The target is an ESAT-6-like protein from Mycobacteriaceae.

Target sequence: MSAPIHQNFPALHSSLDSMDGLGRALQTKVDELRSELNIWAGFWRGTAHDQAMTWSQNVTNQAEHSVQASVNYTATARQAVADMEAQEHTNAGIWT

Starting minibinder: MNEEEEKKVIKFLEKAVENFKNFSEEEKKKAMKEVFEEFNYYAKEYTPIFGDKKKKIPKRKKYQKFFEAFLDFLIAFVKLDIEEMKEEEEEEEQ

The predicted pose of the binder on its target:
């Protein structure tokens, strides 16, 4: 039942590295989408444009929020894994 | 990895794009909320220390690839609108 018996720290780190890579790929796409929206807004100077721009801006904000939440879960998990790994080394080392 | 599953996903996306033209703003918002909710659910549930189920990363990567494809679709949609506005502006300058 204790953490020392079944924590596979190399596998946990590998999984978190993979999640970080996916999170960075998603953030890159959100950044590209926002860049395109900025170009679009530069063309738009009147009040005649329709719901498409508002919809796209709202969707991009939601996408960034979701990607940031995923990145935050990964970062928090990585810190927790690092803390558990440090605690395991302390527990295993009676004099260290 | 499964060719038949990949083919089904591609065909589904093609059909979704065709239907997207005819969605109302509320239908578009609902569909996108469902995509975001599914992604957020798996992002939390498959994170090694937060989820109740210690599921393999490949399942999360599959759902994340869906989200990536969705973002690519949004990028293409915005670029198309930009191109149409550039064409309209050029016609007015003539």

All structures and effects on binding described here are computed predictions, untested by experiment.

The first mutant carries F39N, which seems to hurt predicted binding badly. In the starting design, F39 of the binder's second helix rests against target S66 and S70. With asparagine, no reliable bound arrangement emerges, perhaps because a small amide cannot replace a broad nonpolar ring. The starting design remains the current lead.

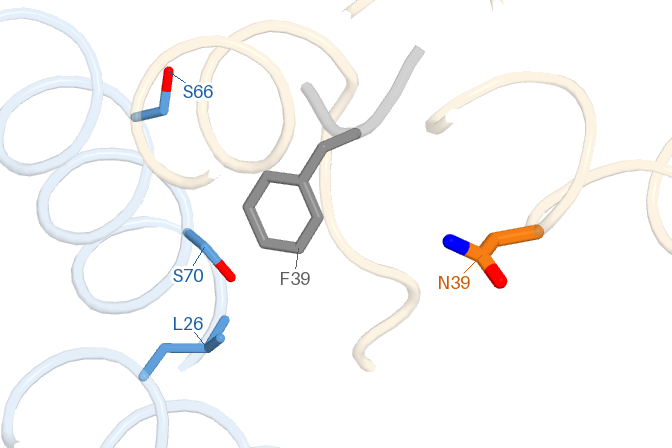
F39N overlaid on the earlier pose near target L26, S66 and S70, with the old side chain gray, the new one orange and target residues blue. Each close-up shows one of several predicted models, with close polar atoms joined by dashes; the description keeps to bonds found in a majority of the models.

Predicted outcome of F36Y: it strongly destabilizes the complex. Binder F36, also in helix 2, lies against target Q62 and A63, while the mutant cannot be placed with confidence. Tyrosine adds only a hydroxyl, so the site may lack room or a partner for that group. F36 stays.

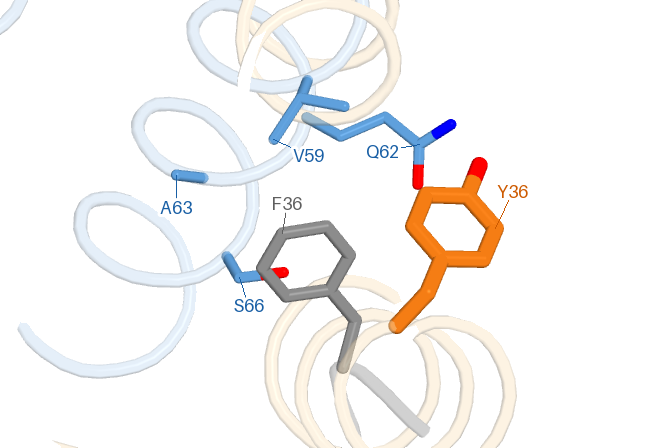
F36Y overlaid on the earlier pose near target V59, Q62, A63 and S66.

Per the model, binding after E68L moves upward relative to the current lead. The glutamate, in binder helix 3, touches only target K29. Leucine keeps that contact and adds A25 and L26, which suggests that this patch, including the lysine's hydrocarbon stem, suits a nonpolar partner. The binder also shifts: its F36 leaves target Q62 for L37 and W40, and its own K29 meets target W44. This mutant becomes the current lead.

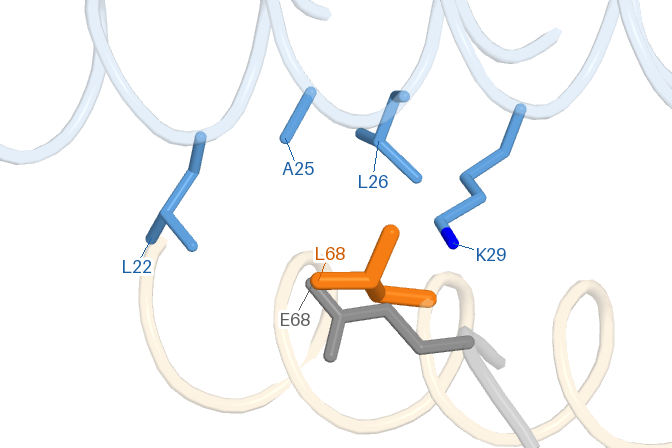
E68L with target L22, A25, L26 and K29.

Within the binder, M32F greatly increases predicted affinity for the target. In the shifted pose, M32 of helix 2 has no consistent partner. Phenylalanine reaches target W40, and binder L71 gains target V30. A rigid aromatic ring probably fits against the tryptophan better than a flexible methionine does. The substitution joins E68L in the current lead.

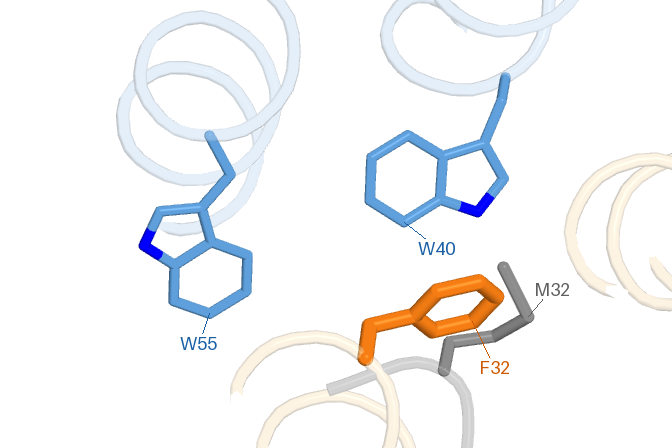
M32F with target W40 and W55.

The L74F substitution seems to hurt binding in the model. Either side chain at this helix 3 position contacts target L33, so the ring finds no new partner, while binder L71 loses target V30. The extra bulk may disturb the neighboring fit. L74 is kept.

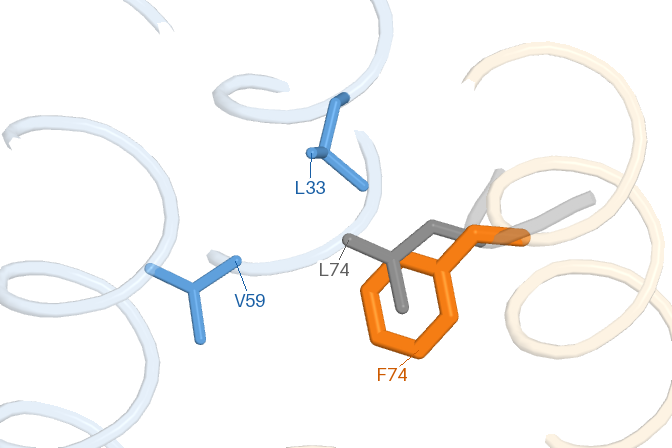
L74F with target L33 and V59.

Computed outcome of P58L: it destabilizes the complex. Neither residue at this helix 3 position holds a lasting target contact, yet the pose moves. Binder F36 loses target L37 and W40, binder K29 trades target W44 for T47 and A48, and binder E25 hydrogen-bonds to the backbone of target A48. Proline may act indirectly by shaping the binder's backbone, and it is retained.

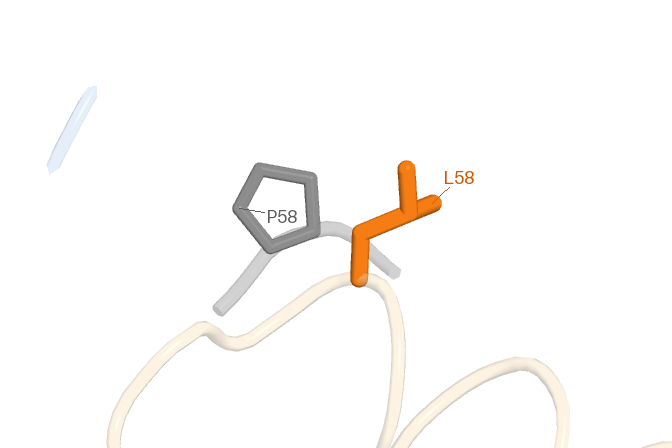
P58L with the old binder overlaid on the new pose and no target residue close enough to draw.

Modeled binding after F39L moves downward from the current lead. Binder F39 now sits against target V59 and A63, whereas leucine only grazes S66. Binder K29, K33 and F36 also lose target W44, W55 and L37, respectively. Nonpolar character alone appears insufficient here, and the substitution is dropped.

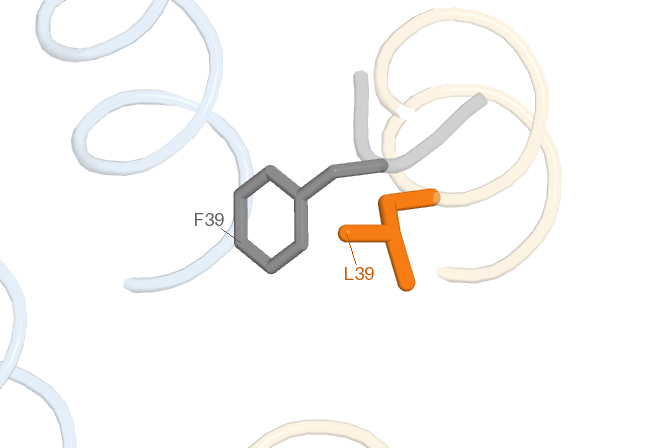
F39L with the old binder overlaid on the new pose and no target residue close enough to draw.

In a binder loop, D52W sharply decreases predicted affinity. The aspartate has no persistent target contact, while tryptophan reaches target A80, V81 and M84. However, the pose shifts, separating binder F36 from target L37 and W40, and binder K29 from target W44. The new peripheral patch seems to come at the expense of more valuable packing. D52 stays.

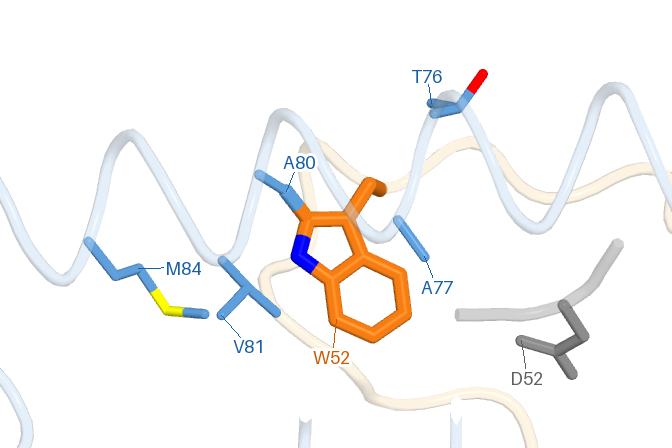
D52W with the old binder overlaid on the new pose, near target T76, A77, A80, V81 and M84.

The N40I substitution seems to help predicted binding. Asparagine, in binder helix 2, touches only target V59; isoleucine spans N58, V59 and Q62. Its branched hydrocarbon plausibly complements both the valine and the carbon portions of the polar neighbors. The current lead now carries E68L, M32F and N40I.

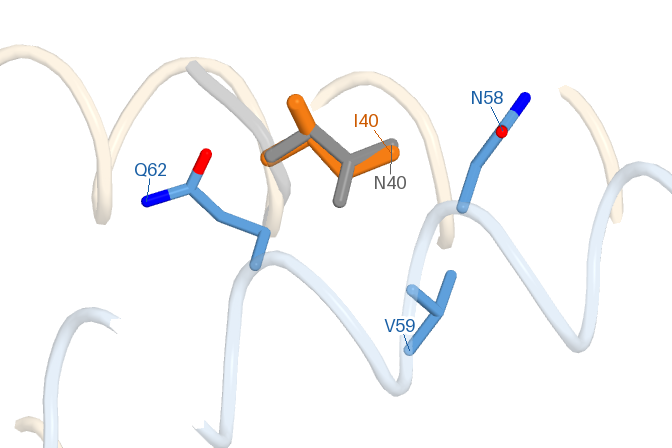
N40I with target N58, V59 and Q62.

Predicted outcome of D81R: it destabilizes the complex. D81, in binder helix 3, lies against target W40 and hydrogen-bonds to it. Arginine barely reaches that residue, and a carboxylate is likely the better partner because it can accept a bond from the indole NH. Binder E25 and F36 also lose target W44 and W40, respectively, and binder K29 loses its hydrogen bond to target Q51. D81 is kept.

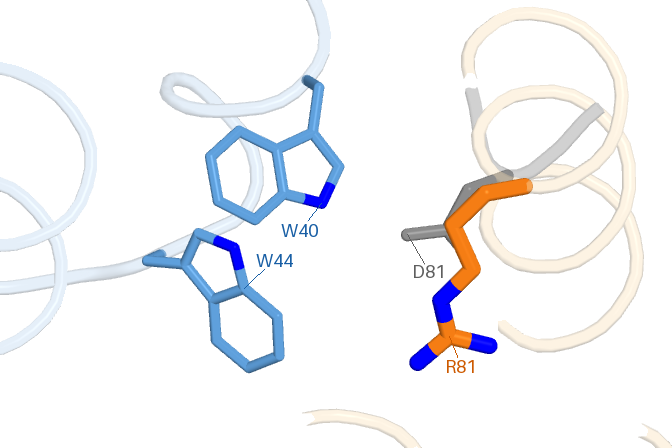
D81R with target W40 and W44.

Per the model, binding after V78T moves neither up nor down to any clear degree. Both residues, in binder helix 3, nestle against target E36, L37 and W40. Threonine has nearly the shape of valine, which may explain why its hydroxyl is tolerated. The current lead keeps valine.

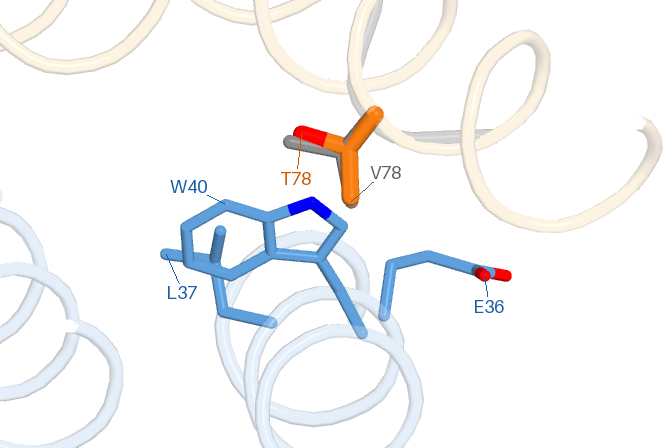
V78T with target E36, L37 and W40.

Within the current lead, F36Y greatly decreases computed affinity. Here binder F36 contacts target L37, W40, W55 and V59. Tyrosine keeps W55 and V59 and adds N58, but gives up L37 and W40. Binder I40 loses target N58 and V59, and binder F67 loses target V67, although binder I57 gains target M19. As in the starting design, the hydroxyl appears hard to accommodate, so F36 stays.

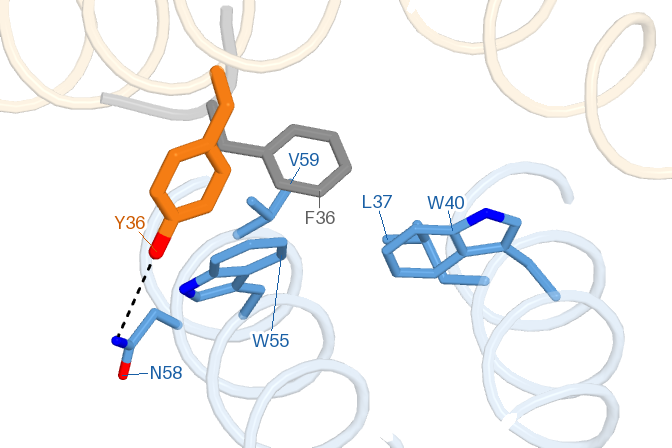
F36Y with target L37, W40, W55, N58 and V59.

The F39V substitution seems to hurt modeled binding severely. Where the ring covers target V59 and A63, valine only brushes V59, probably because it is too short. Binder F67 exchanges target V67 for A63, binder L71 loses target V30, and the hydrogen bond from binder K29 to target Q51 disappears. The mutant is discarded.

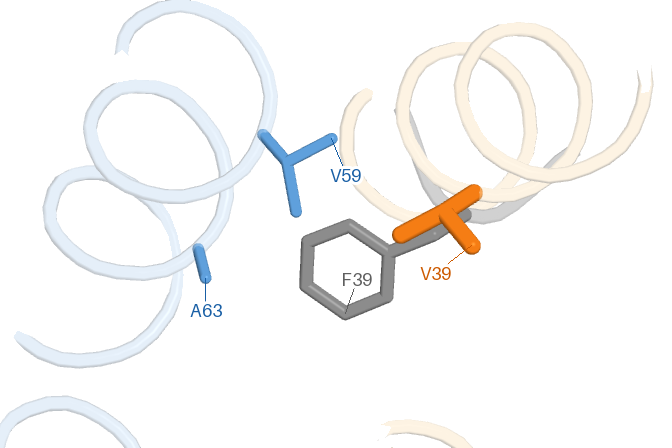
F39V with target V59 and A63.

Predicted outcome of E89Q: it leaves the stability of the complex about unchanged. Both side chains, near the end of binder helix 3, lean on target F43, so the charge seems to matter little. Binder F67 loses target V67 without evident cost. The current lead retains E89.

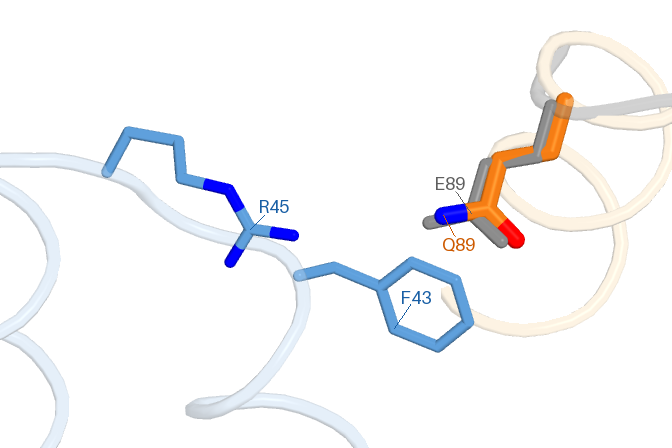
E89Q with target F43 and R45.

Per the model, binding after V78W moves steeply downward. Tryptophan keeps valine's contacts with target L37 and W40 but loses E36. Binder R60 gains target M19, while binder K29, F50 and F67 part from target Q51, Y73 and V67, respectively. Since threonine is tolerated here, the likely problem is bulk that unsettles the wider interface. V78 stays.

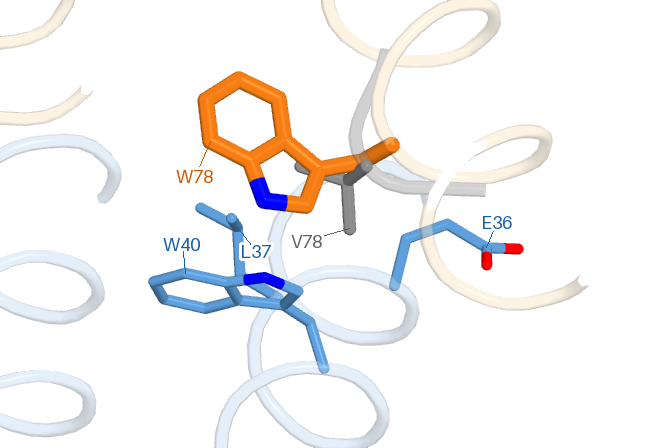
V78W with target E36, L37 and W40.

Within the current lead, which now includes N40I, F39L greatly decreases predicted affinity. Leucine gives up the ring's contacts with target V59 and A63 and finds no stable replacement. Target Y73 loses binder F50 and its hydrogen bond with binder R60, and the bond between binder K29 and target Q51 breaks. A new hydrogen bond from the backbone of binder K55 to target Y73, and a contact between binder F67 and target A63, evidently do not compensate. F39 is retained.

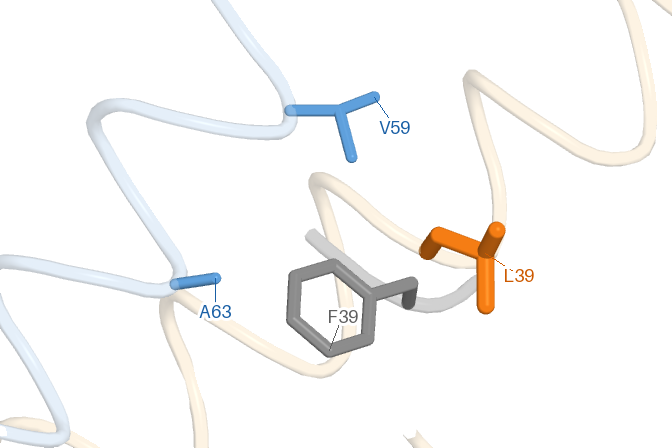
F39L with target V59 and A63.

The best design overall combines E68L, M32F and N40I. It is predicted to bind far better than the starting design, with a confidently modeled interface.

Final minibinder: MNEEEEKKVIKFLEKAVENFKNFSEEEKKKAFKEVFEEFIYYAKEYTPIFGDKKKKIPKRKKYQKFFLAFLDFLIAFVKLDIEEMKEEEEEEEQ

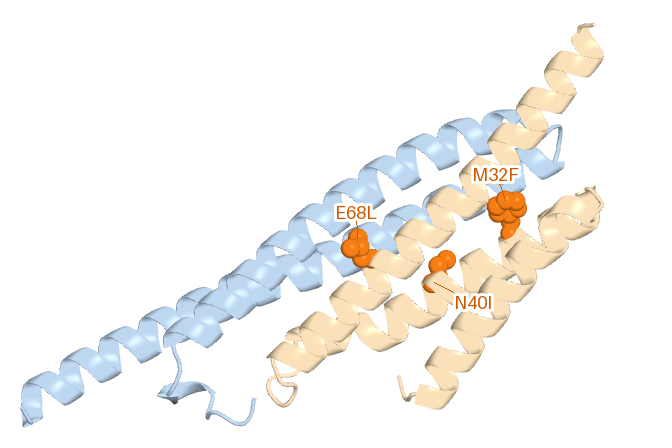
The whole final complex, with the target pale blue, the binder pale orange and the side chains that differ from the start as orange spheres.

For this target, the predictions favor closely fitted nonpolar side chains along the binder's second and third helices. Helix 2 does best with phenylalanine at 32 against target W40, at 36 against L37, W40, W55 and V59, and at 39 against V59 and A63, plus isoleucine at 40 against N58, V59 and Q62. Helix 3 favors leucine at 68 against target A25, L26 and K29, leucine at 74 against L33, a compact valine or threonine at 78, and aspartate at 81 to hydrogen-bond with W40. Position 89 accepts glutamate or glutamine. Binder D72 and K79 form salt bridges with target K29 and E32, though no mutant probes their importance.

The predictions disfavor a hydroxyl on the ring at binder position 36, smaller side chains at 39, large aromatics at 74 or 78, and arginine at 81. They also disfavor tryptophan at 52 and leucine in place of P58, both of which shift the binder and cost it the packing of F36 against target L37 and W40.